The target is a bacterial WGR domain-containing protein.

Target sequence: MIPVFSAHLEACDPAQNRWRSYRVEAGRDLFGTWVVAITFGRIGATRGRTVTYIAGDELGAQRLARACLQRRASAPRRIGVPYVTRELIDPEGWL

Starting binder: MSKSDELYEILKKFSKKNLEKIAEKIYDEKPIKTSKENLILQIILEFEELIEGKSKEKKRKFFEYILENLDDNNSKEFLEFAKKQ

Here is the predicted structure of the unmutated complex.
Amino acid sequence: MIPVFSAHLEACDPAQNRWRSYRVEAGRDLFGTWVVAITFGRIGATRGRTVTYIAGDELGAQRLARACLQRRASAPRRIGVPYVTRELIDPEGWL
Amino acid sequence: MSKSDELYEILKKFSKKNLEKIAEKIYDEKPIKTSKENLILQIILEFEELIEGKSKEKKRKFFEYILENLDDNNSKEFLEFAKKQ
């Protein structure tokens, strides 16, 4: 997959031993199918886990990527620190 | 076996309907329509976020909340796992 949208977020609170990585990537797979891939895990770990959603079209992928990122916005309430954007590749202005 | 692998095995025993209820309590909104596998991984995502913190009482209260009134024989196993975190 060559992503048309990519966002990498981190939520870090060393005092609480919190080191989260969260990445949303959206694009077409080898068959031209729109997919949204969420990769998450602890910063520094060898491998994270990946959730892959099949989206019906570009608009569906855009909506899903937004929804996934919006869920991270509650982190201050839930875990005491925000997710901070480290990298954003958004040439089509999905956000 | 990692903690997230252990949780994965526990969550596999839940019905998709009950996993959707758990996710709805976690997010305070209806879950994104998806496969059972993706629901399990979403729950693991949110669980991993929480267990990295130090407060066991906050973790315990949260897990009791998301399992409250869930009619599933596997809720006790999940709660016992959560107590170890």

Every structure and outcome here is a computational prediction, and none has been confirmed by experiment.

## Trial 1: Leu45 and Glu48

The binder gets alanine in place of Leu45, which rests against the target's Tyr22 and Phe40, and threonine in place of Glu48, which forms a salt bridge with target Arg20.

The result is a far poorer predicted binder, so the starting design remains the baseline. No reliable bound arrangement emerges. Losing a hydrophobic anchor and a charge pair together probably leaves too little to seat the binder.

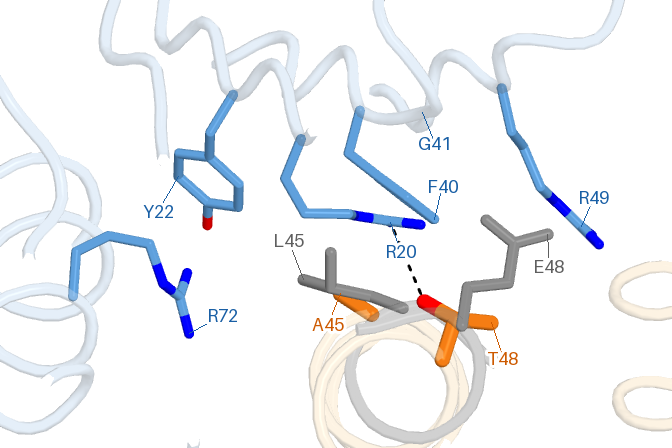
Ala45 and Thr48 near target Arg20, Tyr22 and Phe40, with old side chains gray, new ones orange and target residues blue. The close-ups each come from a single predicted structure, whose polar contacts are dashed; the description keeps to bonds found in a majority of the models.

## Trial 2: Asp5 and Glu52

Next come phenylalanine in place of Asp5 and valine in place of Glu52. Asp5 pairs with target Arg49, while Glu52 contacts the target's Arg18, Trp19, Arg20 and Arg42.

This is a much poorer predicted binder than the baseline. Phe5 finds no lasting partner, and Val52 touches target Gln16 and Arg18 but cannot form salt bridges. Greasy side chains likely suit these arginine-rich patches badly.

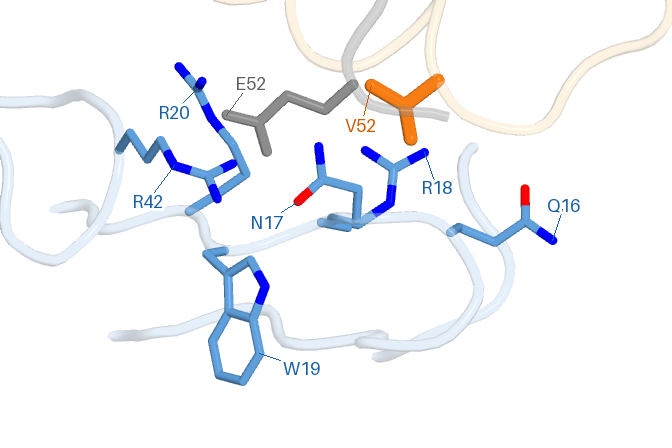
Valine in place of Glu52, beside target Gln16, Arg18 and Arg20.

## Trial 3: Leu41 and Glu49

This trial puts asparagine in place of Leu41, which leans on target Val51, and aspartate in place of Glu49, which contacts the target's Arg18, Arg72, Arg78, Ile79 and Tyr83.

The design is a better predicted binder and becomes the baseline. Asn41 hydrogen-bonds to the target's Arg49 and Thr50 backbone. Asp49 keeps target Arg72 and Tyr83, and trades Arg78 for salt bridges with Arg18 and Arg20. Either set of new polar contacts could explain the gain.

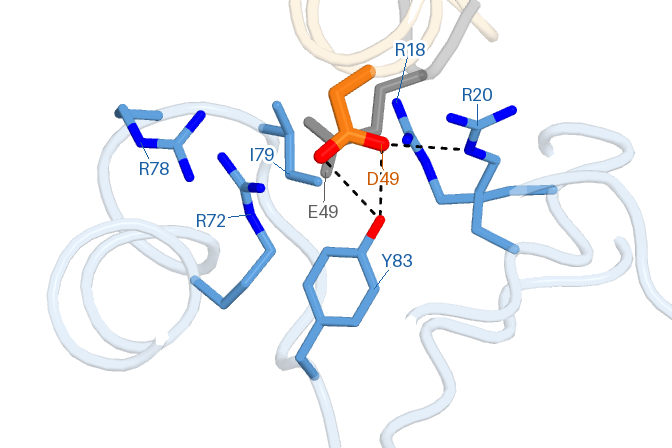
Aspartate in place of Glu49, among target Arg18, Arg20, Arg72 and Tyr83.

## Trial 4: Glu48 and Glu52

Tryptophan goes in place of Glu48, a partner of target Arg20, and glutamine in place of Glu52, which now contacts target Arg18 and Arg42.

Predicted binding is about the same, and the baseline stays. Trp48 lies against target Arg20, while Gln52 hydrogen-bonds to that arginine and touches Arg18 and Ile79. These contacts may make up for the missing charges.

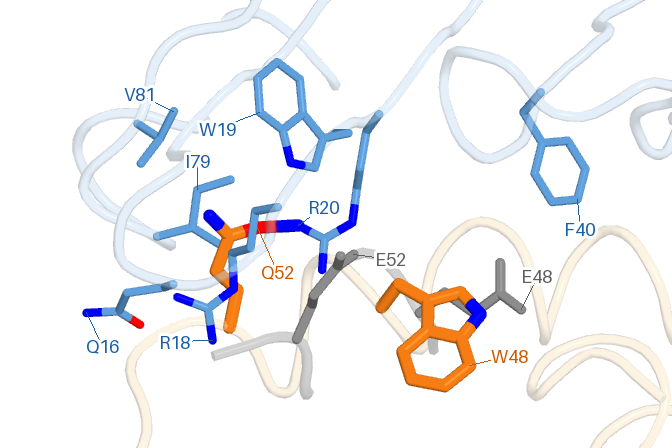
The new Trp48 and Gln52, with target Arg18, Arg20 and Ile79.

## Trial 5: Ile44 and Glu52

Here the binder has phenylalanine in place of Ile44, which sits against target Phe40 and Arg49, and serine in place of Glu52, which reaches target Arg18 and Arg42.

It is a far poorer predicted binder. Phe44 keeps the same neighbors, but the binder's Ser4 and Asn41 lose their hydrogen bonds to target Arg49. Ser52 makes only a hydrogen bond to target Arg18. The ring may crowd its surroundings, serine may be too short, or both.

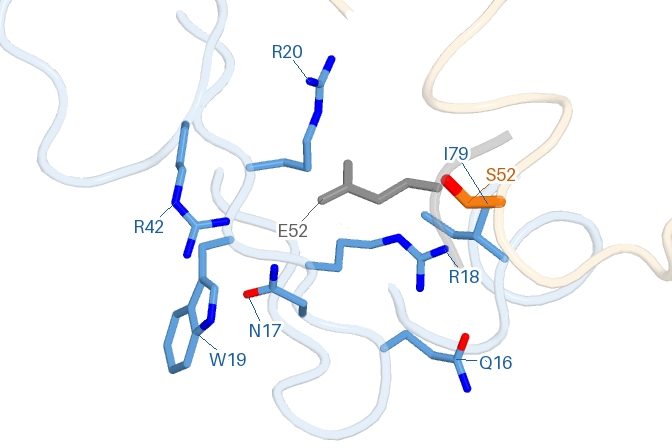
Serine in place of Glu52, near target Arg18, Arg20 and Arg42.

## Trial 6: Asn41 and Gly53

The substitutions are aspartate in place of Asn41, which hydrogen-bonds to target Arg49 and Thr50, and leucine in place of Gly53, which just grazes target Gln16.

Together they make a much poorer predicted binder. Asp41 forms a salt bridge with target Arg49 and touches Val51 but gives up Thr50. Leu53 reaches target Ile79, while binder Ile44 comes off target Phe40. That lost packing may matter, as may the loop flexibility glycine provides.

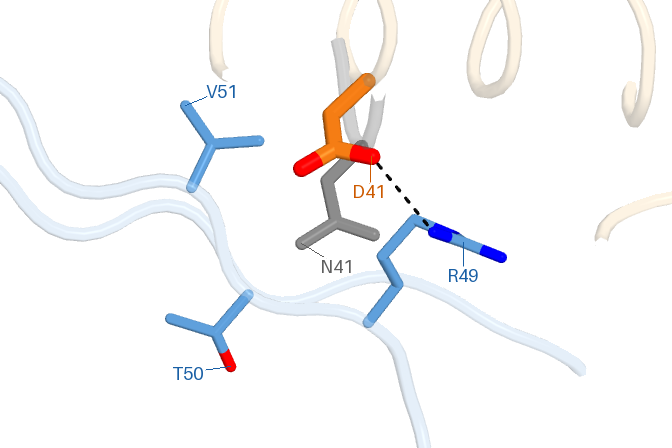
Aspartate in place of Asn41, alongside target Arg49, Thr50 and Val51.

## Trial 7: Tyr27, Asn41 and Asp49

Leucine goes in place of Tyr27, which rests on target Arg71. Two starting residues also return: leucine in place of Asn41, the partner of target Arg49 and Thr50, and glutamate in place of Asp49, which engages target Arg18, Arg20, Arg72 and Tyr83.

This is a comparable predicted binder, so the baseline holds. Leu41 and Glu49 recover their original contacts, and Leu27 stays against target Arg71, adding a backbone hydrogen bond. Only Leu27 separates this design from the start, which suggests that replacing the tyrosine helps enough to offset the reversions.

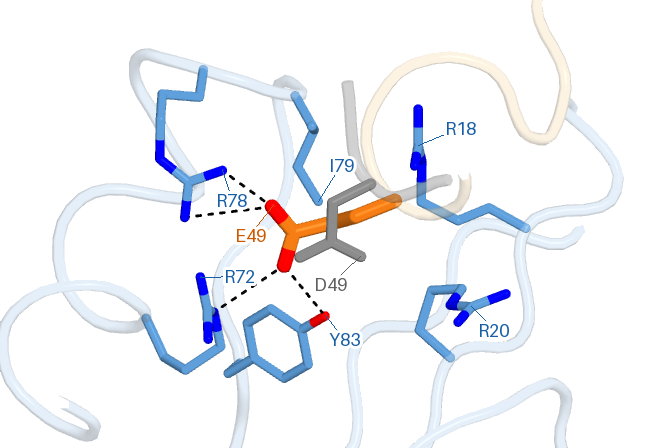
Glutamate in place of Asp49, with target Arg72, Arg78, Ile79 and Tyr83.

## Trial 8: Asp49 and Glu52

The binder takes methionine in place of Asp49, whose charge pairs with target Arg18, Arg20 and Arg72, and aspartate in place of Glu52, which contacts target Arg18 and Arg42.

The outcome is a far poorer predicted binder. Met49 nestles against target Ile79 and Tyr83 without any salt bridge, whereas Asp52 still finds a charged partner in target Arg20. The missing acid at position 49 is the likelier cause.

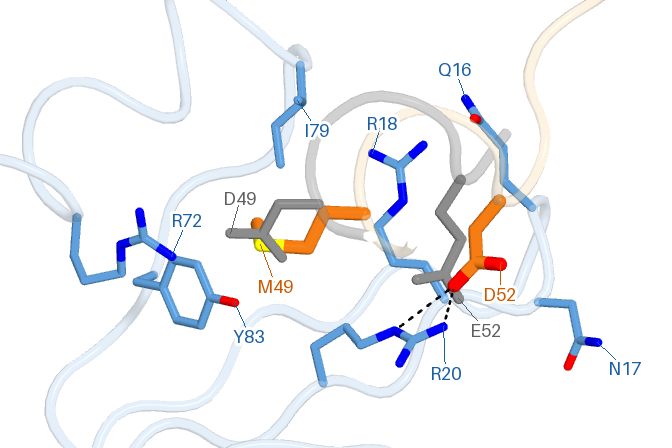
The new Met49 and Asp52, near target Arg20, Arg72, Ile79 and Tyr83.

## Trial 9: Tyr27 and Asn41

Leucine in place of Tyr27 now comes with phenylalanine in place of Asn41. The tyrosine touches target Arg71, and the asparagine bonds to target Arg49 and Thr50.

This design is a poorer predicted binder. Leu27 keeps target Arg71, and Phe41 lies across target Arg49 and Val51 without the hydrogen bonds. Since Leu27 is tolerated in trial 7, suspicion falls on the ring, perhaps too bulky for a site that accepts asparagine or leucine.

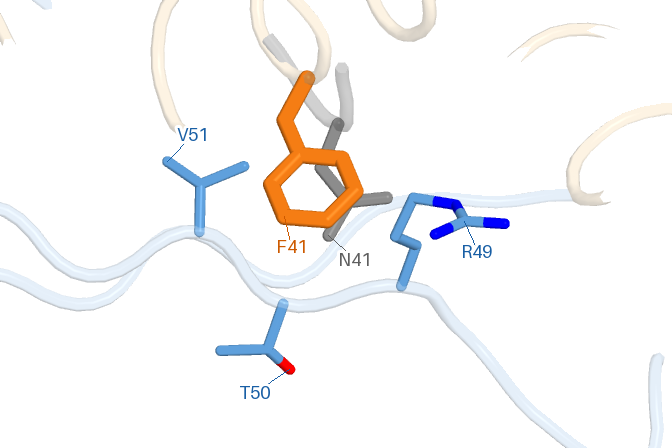
Phenylalanine in place of Asn41, beside target Arg49, Thr50 and Val51.

## Trial 10: Tyr8, Gln42 and Asp49

This trial combines glutamate in place of Tyr8, alanine in place of Gln42 and glutamate in place of Asp49. On the target, Tyr8 touches Arg49, Gln42 touches Val51 and Tyr53, and Asp49 engages Arg18, Arg20, Arg72 and Tyr83.

The combination is a better predicted binder, and all three substitutions join the baseline. Glu8 adds a salt bridge to target Arg49, Ala42 still meets Val51, and Glu49 holds Arg72 and Tyr83. The new charge pair is a plausible source of the gain, though it is not tested alone.

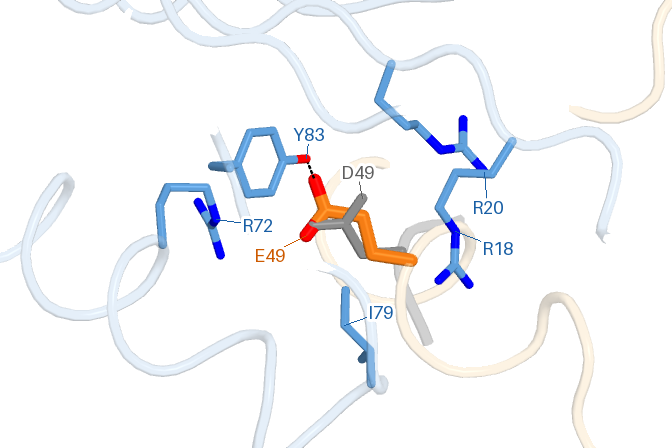
Glutamate in place of Asp49, near target Arg20, Arg72 and Tyr83.

## Trial 11: Thr34 and Glu46

Methionine goes in place of Thr34, which brushes target Thr52, and arginine in place of Glu46, which lies against target Arg71 and pairs with Arg72.

A much poorer predicted binder results. Met34 makes no consistent contact, and Arg46 brings its positive charge close to target Arg71, which also loses touch with binder Tyr27. Turning attraction into repulsion probably does most of the damage.

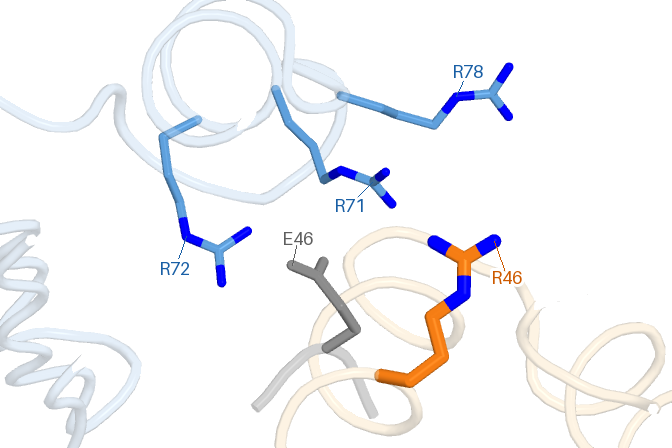
Arginine in place of Glu46, with target Arg71, Arg72 and Arg78.

## Trial 12: Ile44 and Leu45

The binder receives aspartate in place of Ile44 and valine in place of Leu45. Both old residues touch target Phe40, with Ile44 also meeting Arg49 and Leu45 meeting Tyr22.

It is a far poorer predicted binder, and it cannot be placed on the target with confidence. As in trial 1, this suggests that the target's aromatic patch needs hydrophobic side chains long enough to cover it.

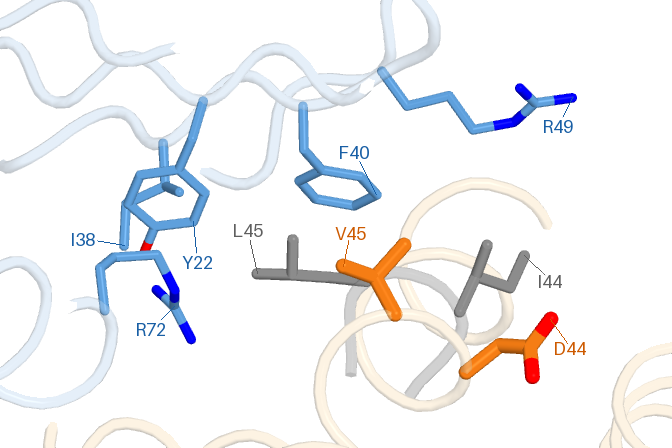
The new Asp44 and Val45, near target Tyr22, Phe40 and Arg49.

## Trial 13: Tyr27 and Leu67

Glutamate goes in place of both Tyr27 and Leu67. Tyr27 rests on target Arg71 and hydrogen-bonds to it through the backbone, while Leu67 has no regular target partner.

This is a better predicted binder, and it becomes the baseline. Glu27 only skims target Arg71, and Glu67 stays out of contact. Elsewhere, binder Ser4 and Thr34 regain target Arg49 and Tyr53, respectively. The contacts do not clearly explain the gain, although extra negative charge may complement this positive surface.

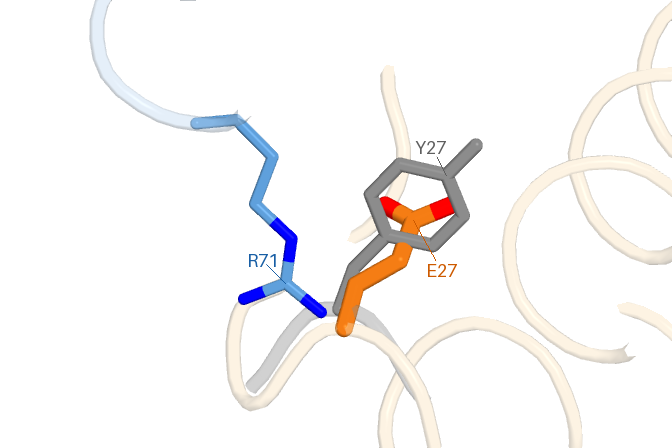
Glutamate in place of Tyr27, beside target Arg71.

## Trial 14: Glu52 and Leu70

Next are aspartate in place of Glu52, which pairs with target Arg18 and Arg20, and isoleucine in place of Leu70, which lies outside the interface.

Predicted binding is essentially unchanged, and neither substitution is kept. Asp52 holds target Arg18 but loses Arg20, and Ile70 remains uninvolved. A shorter acid seems adequate here, which supports blaming Met49 in trial 8.

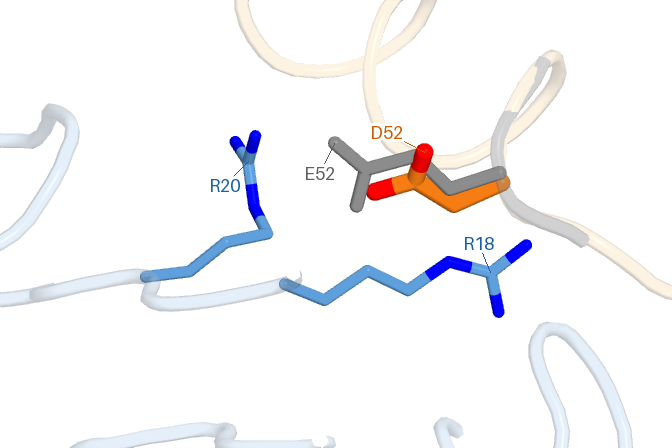
Aspartate in place of Glu52, with target Arg18 and Arg20.

## Trial 15: Ser55 and Asn73

This trial puts alanine in place of Ser55 and lysine in place of Asn73. Neither old residue consistently touches the target.

The design is a similar predicted binder, so the baseline stands. Ala55 picks up target Ile79, while Lys73 finds no partner. One methyl group at the edge of the interface probably adds little.

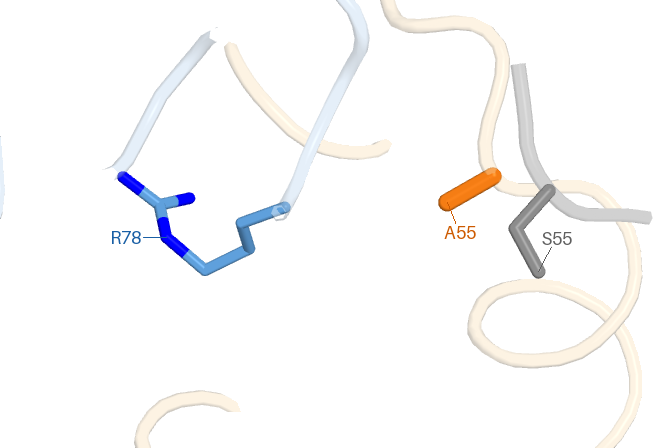
Alanine in place of Ser55, near target Arg78.

## Trial 16: Lys33 and Ile66

Proline goes in place of Lys33 and valine in place of Ile66, both positions without a stable target contact.

As a predicted binder, the variant is about level with the baseline and is set aside. Pro33 settles against target Tyr53 as binder Ile32 leaves it, and Val66 stays off the interface. The gains and losses may simply cancel.

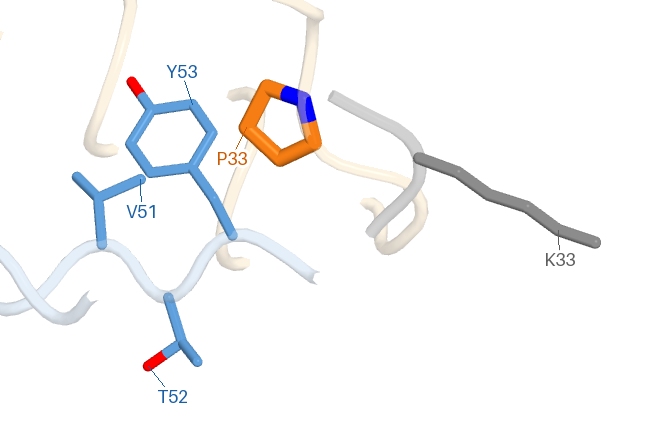
Proline in place of Lys33 near target Tyr53, with the old binder overlaid on the new pose.

## Trial 17: Ser15, Glu52 and Ser55

The substitutions are lysine in place of Ser15, aspartate in place of Glu52 and alanine in place of Ser55. Of the old residues, only Glu52 reliably engages the target, at Arg18 and Arg20.

Predicted binding hardly moves, and the baseline is retained. Asp52 pairs with the same arginines, Ala55 grazes target Arg78, and Lys15 makes no lasting contact. Nearly unchanged interface chemistry likely explains the tie.

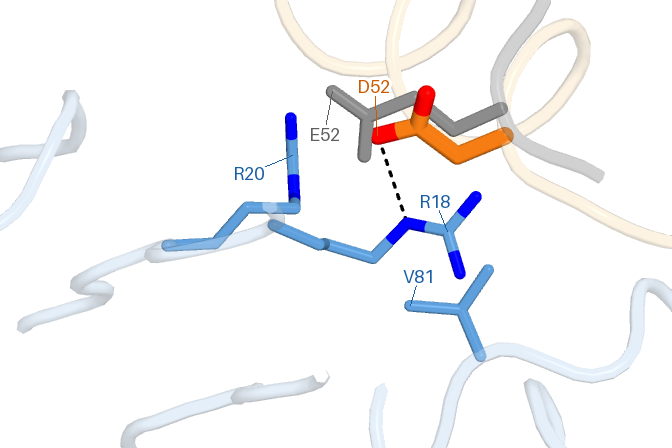
Aspartate in place of Glu52, near target Arg18, Arg20 and Val81.

## Trial 18: Ile44 and Glu49

The binder gets arginine in place of Ile44, which touches target Phe40 and Arg49, and lysine in place of Glu49, which engages target Arg72, Arg78, Ile79 and Tyr83.

This is a far poorer predicted binder. It docks differently, with Arg44 lacking a stable partner and Lys49 lying against target Arg49. The target's arginines probably repel the new positive charges, and a hydrophobic anchor is gone too.

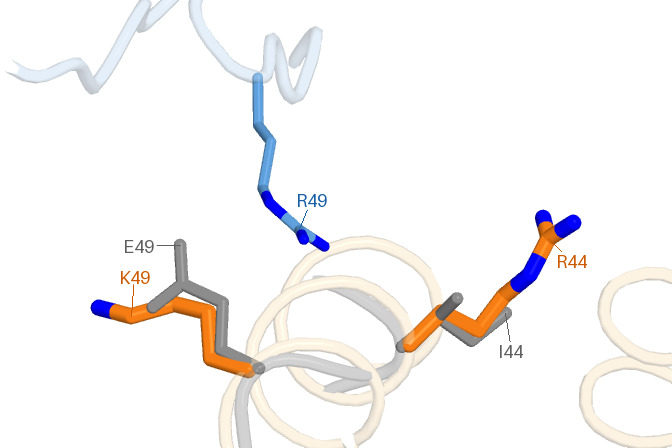
The new Arg44 and Lys49 with target Arg49, and the old binder overlaid on the new pose.

## What the target wants

The best design is the baseline from trial 13, a far better predicted binder than the start, with a confidently modelled interface. It carries Glu8, Glu27, Asn41, Ala42 and Glu67, and position 49 is back to its original glutamate.

Final binder: MSKSDELEEILKKFSKKNLEKIAEKIEDEKPIKTSKENLINAIILEFEELIEGKSKEKKRKFFEYIEENLDDNNSKEFLEFAKKQ

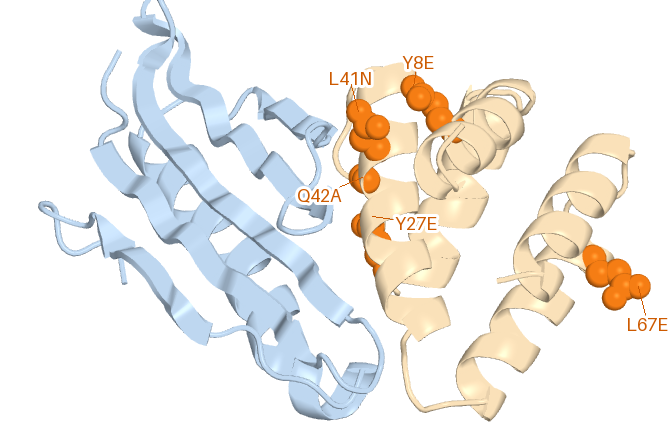
The final complex, with the target pale blue, the binder pale orange and side chains that differ from the start as orange spheres.

The predictions favor a hydrophobic center surrounded by acids, mostly on the binder's third helix. Because substitutions come in groups, the roles of individual positions are inferences. At the center, Ile44 and Leu45 cover the target's Phe40 and Tyr22, and medium-sized aliphatic side chains look best there.

Around them, binder Glu46 meets target Arg71 and Arg72, and either acid at position 49 engages target Arg72 and Tyr83. Binder Asp5, Glu8 and Asn41 converge on target Arg49, although leucine is also workable at position 41. Positions 48 and 52, facing target Arg18 and Arg20, allow more freedom: aspartate serves at 52, as does the pairing of Trp48 with Gln52. Position 27 does not appear to need an aromatic ring.

The predictions disfavor positive charge at binder positions 44, 46 and 49, losing the acid at 49, shrinking Leu45, phenylalanine at 41 or 44, and valine or serine at 52. Above all, they favor keeping the target's aromatic patch covered and giving the arginines around it acidic or hydrogen-bonding partners.